# A nanobody against a Clostridium ArpU family regulator

The target is an ArpU family phage transcriptional regulator from Clostridium.

Target sequence: MDYIREATEYLKSYSYLKGEEKELEEKIQEIEEELLNVKEIHYSDMPTGSNRNRPDDELVNTIFRLDKCKNKLDSMREDMKKIVLSLNKLPPYERDVLTYYYIDGIRDFSLYEKLRCSERKFYSDKAKIIRKFAIQLFGIEVIY

Starting nanobody, numbered sequentially: EVQLVESGGGLVQAGGSLRLSCVASGINLGIFAMAWYRQPPGNERDWVATIGFSGPTYADSVKGRFTVSRDNAKNTLYLQMNSLEPEDTATYYCWDNRRRIWGQGTLVTVSS

This is the structural model for those sequences.
């Protein structure tokens, strides 16, 4: 497996994950509000007799949808946390190289001005730094 | 349609202040990198400030005088420009780094 390529894809995905996290949080809030409405309908309008306290498919479905969204959110947050923790193990310059290029997607001259380096130095450093990041992200150790 | 619309430019005396706004439509600014560039008359477009993952960064010529910020609720990027100098005279452009689109620009003229 190409750990450099996989680490690069993780970095590129961070902005997407962060956007999806917000959307999923909003969806969870909507489902939680829907759940309150479903519970209110069941307790206030439900006929008695033949359906003594039986579960309602609509209520059960809403609970399952909520649980799936929460599990997905937890998984996304673990991925983002792993990326941030691995970035934080890098010195500030090295972290900025990766975040400006892969997370922010900066490709123009402002990149070198921000980092106070030449284009040649930047790409040379980036190649070394991404390897270091991949090792930290996946816990791979080189025995030499 | 995706659009960036700058406003807040105008004529100001040296030492004065202006606040530029860039309102986005058709996109969510969110956490994605946004930048301000400027083009002085008859010159190339220069980088001014970026706000991204690690927060704001500034060109040396504006550091300490300009502040970039954003309000995600209003989907708006701001540039607060203080202690303006005649060399700050330019058309200021908003740049969406993810979608690689420019706004139409807003002219700032600083008179001595």
């Amino acid at each position: 497996m190409d750990y450099i390529r996989e680490a690069t894809e993780y970095l590129k995905s961070y902005s997407y994950l962060k956007g999806e996290e917000k959307e999923l949080e909003e969806k969870i809030q909507e489902i939680e509000e829907e759940l309150l409405n479903v519970k209110e309908i069941h307790y206030s309008d439900m006929p008695t007799g033949s359906n003594r306290n039986r579960p309602d498919d609509e209520l059960v479905n809403t609970i399952f949808r909520l649980d799936k969204c929460k599990n997905k959110l937890d998984s996304m947050r673990e991925d983002m946390k792993k990326i941030v923790l691995s970035l934080n193990k890098l010195p500030p310059y090295e972290r900025d190289v990766l975040t400006y290029y892969y997370i922010d997607g900066i490709r123009d001259f402002s990149l070198y001005e921000k980092l106070r380096c030449s284009e040649r130095k930047f790409y040379s450093d980036k190649a070394k730094i991404i390897r270091k990041f991949a090792i930290q992200l996946f816990g791979i150790e080189v025995i030499y | 349609e995706v659009q960036l619309v700058e406003s807040g430019g105008g004529l100001v005396q040296a030492g004065g202040s202006l606040r530029l706004s860039c309102v986005a439509s058709g996109i969510n600014l969110g956490i994605f990198a946004m930048a301000w560039y400027r083009q002085p008359p008859g010159n190339e477009r220069d980088w001014v400030a970026t706000i991204g993952f690690s927060g704001p960064t500034y060109a040396d010529s504006v550091k300490g005088r300009f502040t970039v910020s954003r309000d995600n609720a209003k989907n708006t990027l701001y540039l607060q420009m203080n202690s303006l100098e005649p060399e700050d005279t330019a058309t200021y452009y908003c740049w969406d780094n993810r979608r690689r689109i420019w706004g139409q620009g807003t002219l700032v003229t600083v008179s001595s």

All structures and binding changes described here are computed predictions, not experimental observations.

## CDR loops around the target's Asp104 and Gly105

The first variant is R100I. The binder's Arg100, in CDR3, hydrogen-bonds to the backbone of target Gly105 and lies near another positive residue, target Arg107. The change is expected to reduce affinity sharply, and no reliable complex emerges. Removing the charge may cost more in polar interactions than it saves in repulsion.

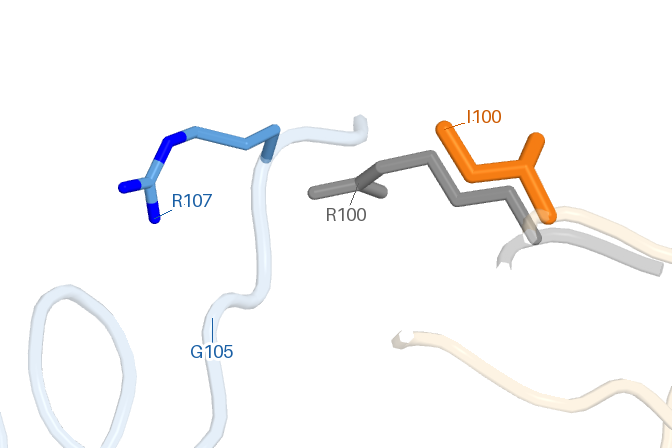
R100I overlaid on the parent's pose near Gly105 and Arg107, with the old side chain gray, the new one orange and target residues blue. Here and below, any dashes link polar atoms that lie close in one sampled model; a bond that most other predictions lack is treated as absent in the text.

A33N enlarges a CDR1 alanine that rests against target Asp104. This variant ranks far worse and cannot be placed with confidence. There may be little room for more than a methyl group here.

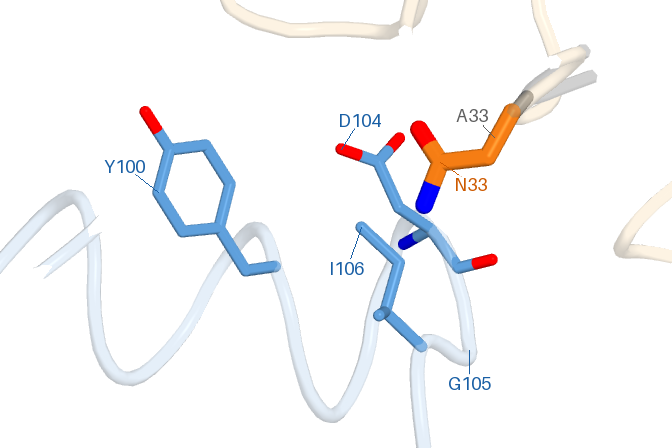
A33N overlaid on the parent's pose near target Tyr100, Asp104, Gly105 and Ile106.

I31K/F53I alters two loops. Ile31 in CDR1 touches target Ser15 and Lys18, while Phe53 in CDR2 sits against target Tyr14, Leu87, Thr99 and Ile103 and makes a backbone hydrogen bond to Asp104. Predicted affinity falls steeply, and the binding geometry is uncertain. A lysine beside Lys18 or the loss of the ring could be responsible.

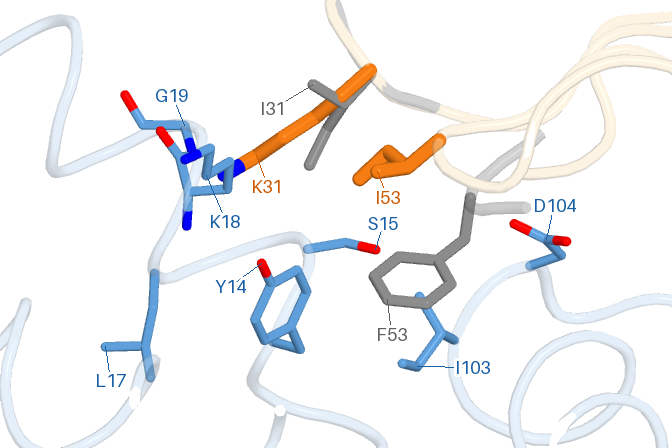
I31K/F53I overlaid on the parent's pose near target Tyr14, Ser15, Lys18, Ile103 and Asp104.

A33D returns to the alanine facing target Asp104. It ranks far below the parent, with no dependable pose. Charge repulsion is plausible, but neutral asparagine also fares badly, so size or polarity is the likelier shared problem.

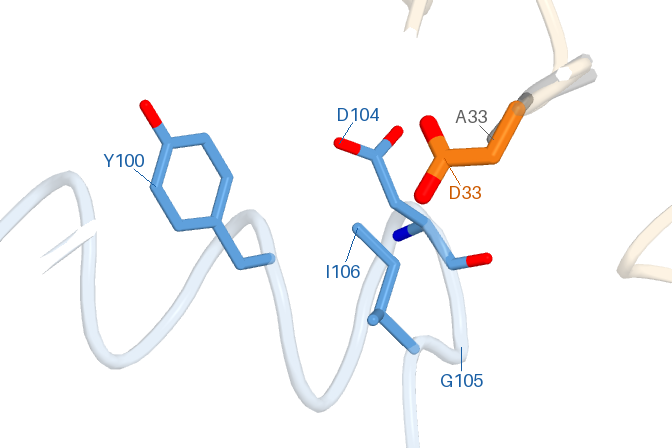
A33D overlaid on the parent's pose near target Tyr100, Asp104, Gly105 and Ile106.

## The Ser15 helix and the CDR2 contacts

F32Y adds a hydroxyl to the CDR1 ring lying against target Ser15. It is expected to enhance affinity and becomes the parent. Tyr32 keeps that contact, and the binder's Phe53 now also reaches target Val84. No new hydrogen bond appears, so the gain may reflect slightly different seating.

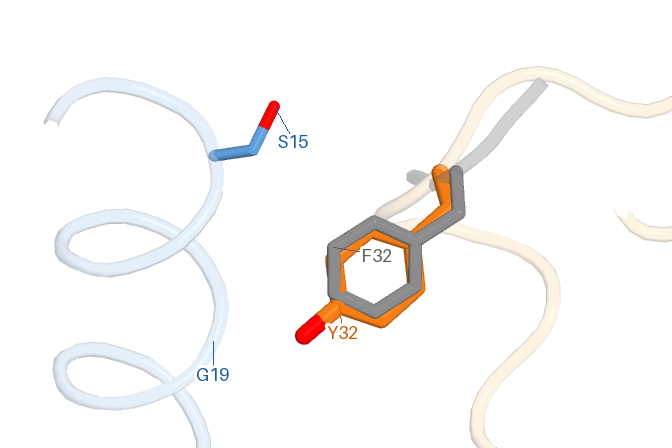
F32Y beside target Ser15 and Gly19.

Next comes I31Y, where the parent's isoleucine contacts target Lys18 and Gly19. The variant ranks better and is carried forward. Tyr31 keeps both contacts and adds a backbone hydrogen bond to Ser15. Elsewhere, the binder's Tyr37 settles against target Asp108, and Phe53 loses Val84. A flat ring probably suits the helix surface left open by Gly19.

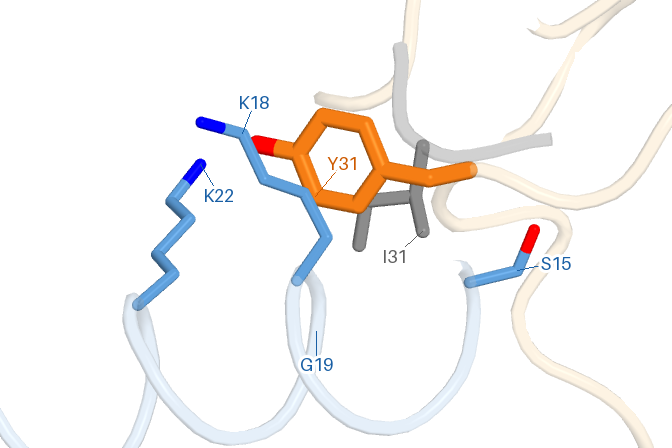
I31Y beside target Ser15, Lys18, Gly19 and Lys22.

F53I/S54G replaces the binder's ring against target Tyr14, Leu87, Thr99 and Ile103, along with a serine that only grazes Asp96 and Thr99. A large reduction in affinity is predicted, without a credible complex. Both variants containing F53I fare poorly, which casts suspicion on it, though glycine could also loosen the loop.

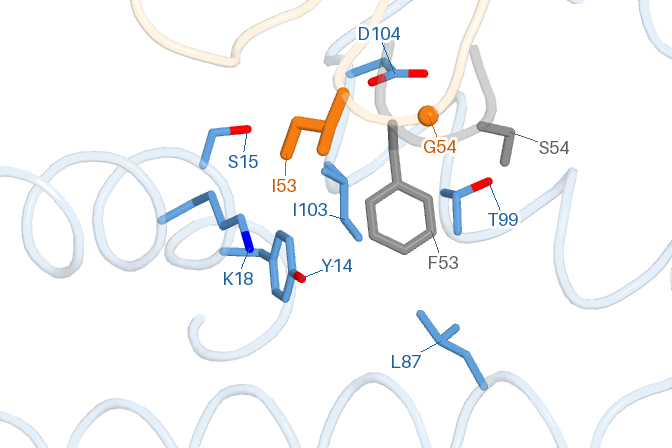
F53I/S54G overlaid on the parent's pose near target Tyr14, Leu87, Thr99, Ile103 and Asp104.

T50S trims a CDR2 threonine that both touches and hydrogen-bonds to target Lys114. The ranking is essentially unchanged, so the parent keeps threonine. Serine preserves the hydrogen bond but loses the packing, suggesting that the methyl group contributes little.

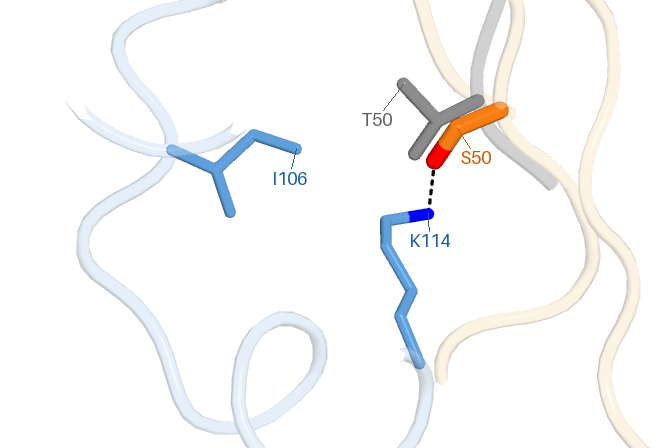
T50S beside target Ile106 and Lys114.

Y31L exchanges the binder's tyrosine, with its Lys18 and Gly19 contacts and backbone bond to Ser15, for an aliphatic residue. It ranks worse. Leucine still touches Lys18 and Gly19, but the Ser15 bond disappears, as does a contact between binder Trp47 and target Phe109. Hydrophobic contact alone seems not to replace tyrosine.

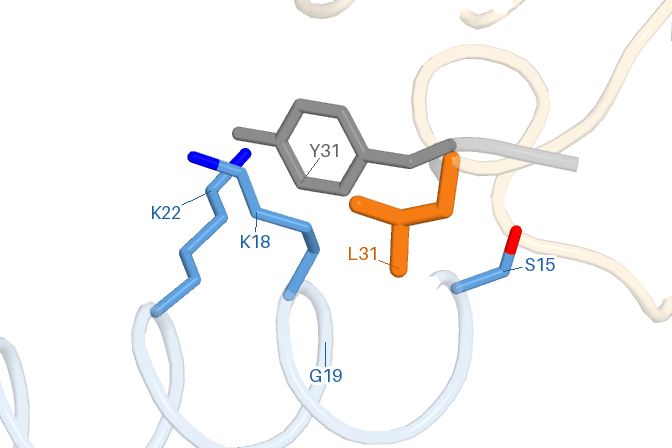
Y31L beside target Ser15, Lys18, Gly19 and Lys22.

Y31W puts a larger ring at the same site along target Ser15, Lys18 and Gly19. This is expected to reduce affinity. Tryptophan retains only the Lys18 contact, perhaps because its bulk keeps the loop from lying close to the helix.

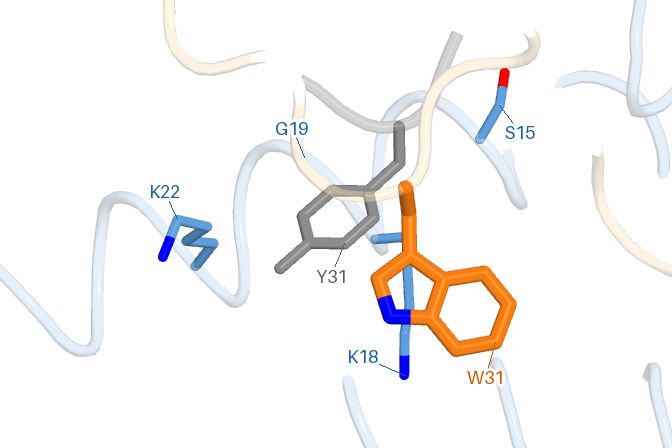
Y31W beside target Ser15, Lys18, Gly19 and Lys22.

## Across both faces of the site

Y32N/R100Y changes the binder's ring on target Ser15 and its arginine bonded to the Gly105 backbone. The pair ranks far worse, and its placement is unresolved. Either change could be to blame, although the earlier loss of Arg100 was sufficient for a similar result.

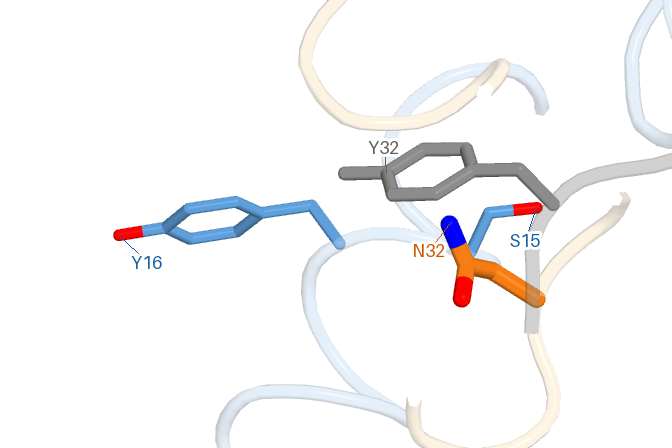
The Y32N change beside target Ser15 and Tyr16.

R100D reverses the charge of the binder residue that bonds to Gly105 and neighbors target Arg107. Expected affinity drops sharply, and no trustworthy pose is found. Pairing with Arg107 is conceivable, but short aspartate apparently cannot stand in for arginine's long, hydrogen-donating side chain.

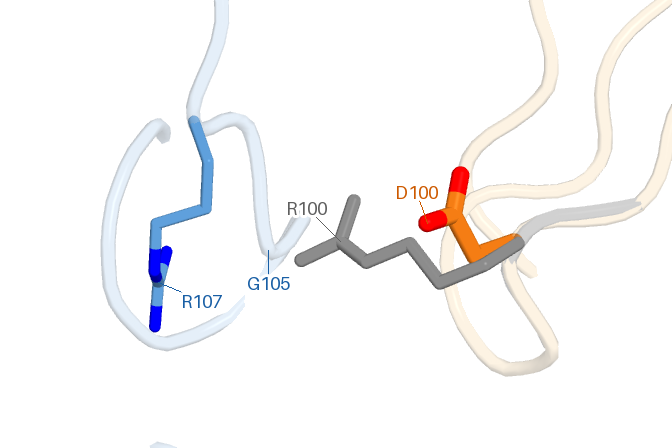
R100D overlaid on the parent's pose near target Gly105 and Arg107.

Y31S removes the binder's ring from target Lys18 and Gly19, where the residue also bonds to Ser15. It ranks below the parent. Serine merely brushes all three, and Tyr37 loses its packing against target Asp108, although Arg100 gains contact with Arg107. Serine is probably too small to cover this surface.

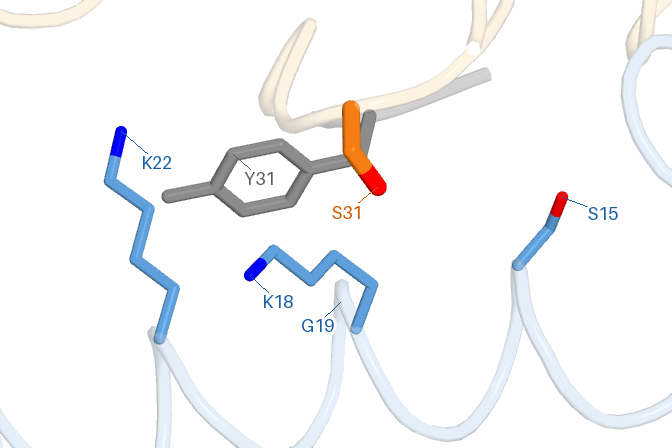
Y31S beside target Ser15, Lys18, Gly19 and Lys22.

F53L alters only the binder residue nestled among target Tyr14, Leu87, Thr99 and Ile103. It is expected to reduce affinity greatly and yields no convincing complex. With no second change involved, this suggests that the patch needs phenylalanine's size and flat shape as well as its hydrophobicity.

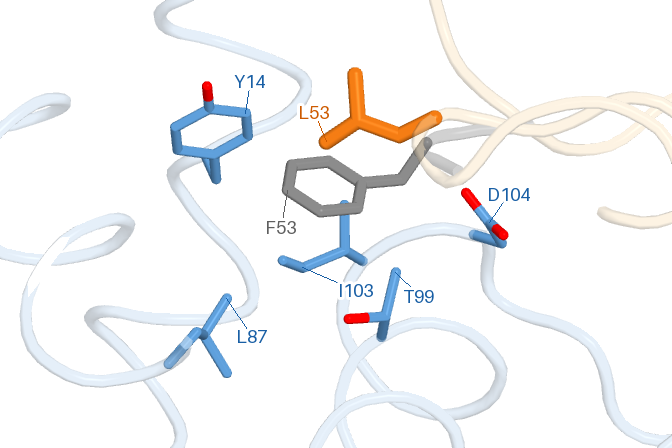
F53L overlaid on the parent's pose near target Tyr14, Leu87, Thr99, Ile103 and Asp104.

## CDR3 along the Gly105 loop

N97T changes a binder asparagine that, in this parent, only skims target Asp104, Gly105 and Ile106. The variant ranks far worse. Thr97 hydrogen-bonds to the Asp104 backbone, and binder Arg98 reaches target Lys12, but binder Asp60 approaches the similarly charged Glu113, and Tyr37 loses its packing against Asp108. These scattered shifts suggest a less favorable seating, though they hardly explain so large a drop.

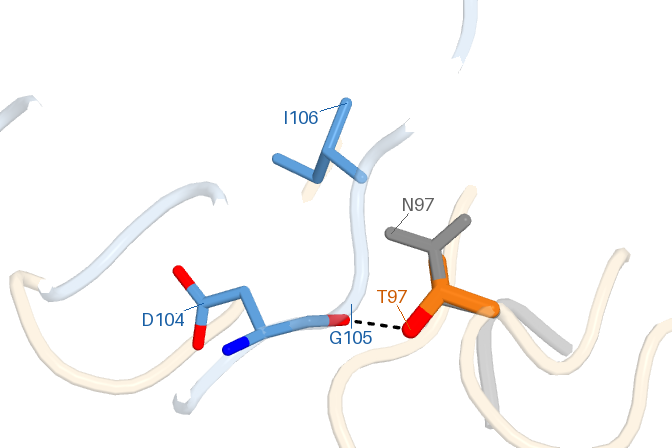
N97T beside target Asp104, Gly105 and Ile106.

R100W places a large aromatic residue where the binder's arginine meets the Gly105 backbone near Arg107. Predicted affinity is much lower, with no well-defined complex. Bulk is apparently no substitute for arginine's charge or flexibility.

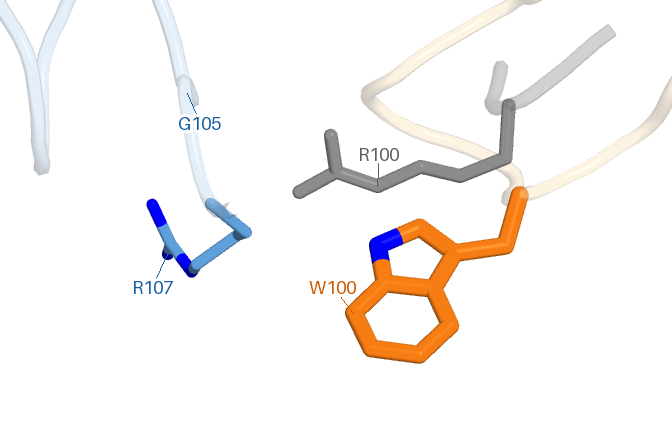
R100W beside target Gly105 and Arg107.

N97Y/R98Q replaces the binder's lightly engaged Asn97, by Asp104 through Ile106, and its Arg98, which has no consistent target contact. The pair is expected to enhance affinity and becomes the parent. Tyr97 lies against target Ile106, while Gln98 hydrogen-bonds to Ser15 and the Ile103 backbone. Either change, or both, may supply the gain. Tyr37 loses its packing against Asp108, and Arg100 gives up its Gly105 bond, so that bond alone is unlikely to explain the preference for arginine.

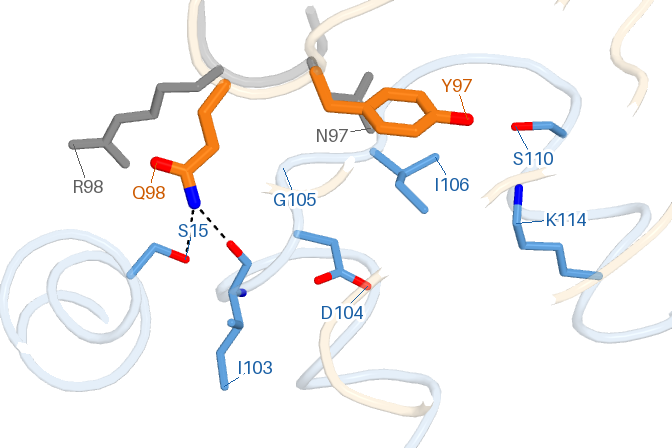
N97Y/R98Q beside target Ser15, Ile103, Asp104, Gly105 and Ile106.

Y97L swaps the binder's ring on target Ile106 for leucine while retaining Gln98. It ranks far worse and cannot be positioned reliably. The ring's shape or hydroxyl probably matters in this setting, though this does not show which change produced the preceding gain.

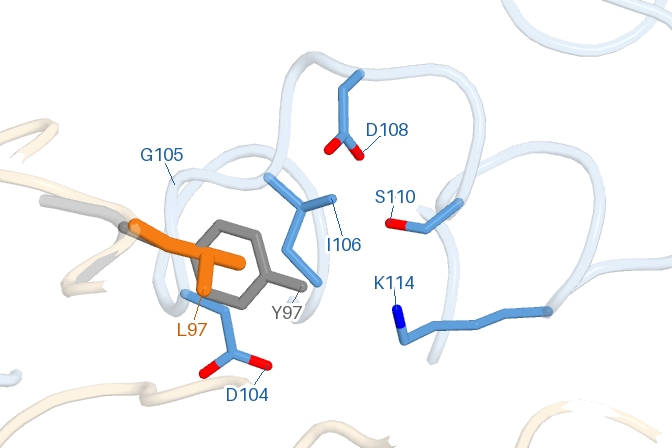
Y97L overlaid on the parent's pose near target Asp104, Gly105, Ile106 and Asp108.

## The complete interface

The best design carries I31Y/F32Y/N97Y/R98Q. It ranks far better than the starting nanobody, and its interface is predicted with confidence.

Final sequence: EVQLVESGGGLVQAGGSLRLSCVASGINLGYYAMAWYRQPPGNERDWVATIGFSGPTYADSVKGRFTVSRDNAKNTLYLQMNSLEPEDTATYYCWDYQRRIWGQGTLVTVSS

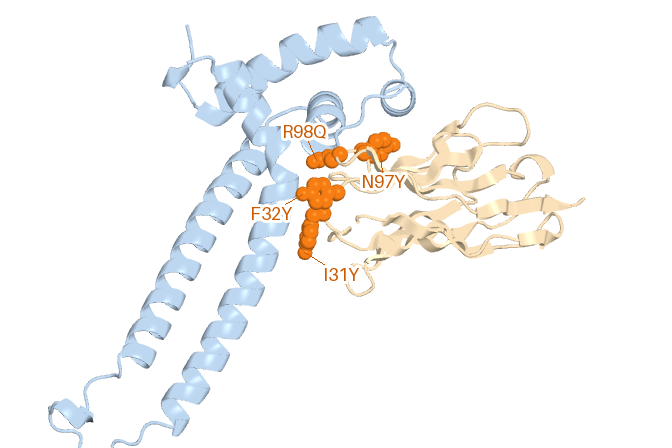
The final complex, with the target pale blue, the binder pale orange and side chains that differ from the start shown as orange spheres.

The predictions favor aromatic residues at several binder positions. Phe53 covers the target's Tyr14, Leu87, Thr99 and Ile103 patch, while Tyr31 and Tyr32 lie along the Ser15 helix. Tyr97 meets Ile106, accompanied by Gln98 bridging Ser15 and Ile103. Position 33 favors a small alanine against Asp104, and position 100 favors arginine despite nearby Arg107, for reasons the contacts leave unclear.

At binder position 50, either threonine or serine supplies a hydroxyl for target Lys114. The framework also contributes, though these residues were never varied: Tyr37 hydrogen-bonds to target Asp108, Trp47 lies against Phe109, Ser110, Glu113 and Lys114, and Asp60 forms a salt bridge with Arg116.

The predictions argue against aliphatic replacements for the rings at 31, 53 and 97, serine or tryptophan at 31, threonine at 97, larger polar residues at 33, and every tested replacement of Arg100.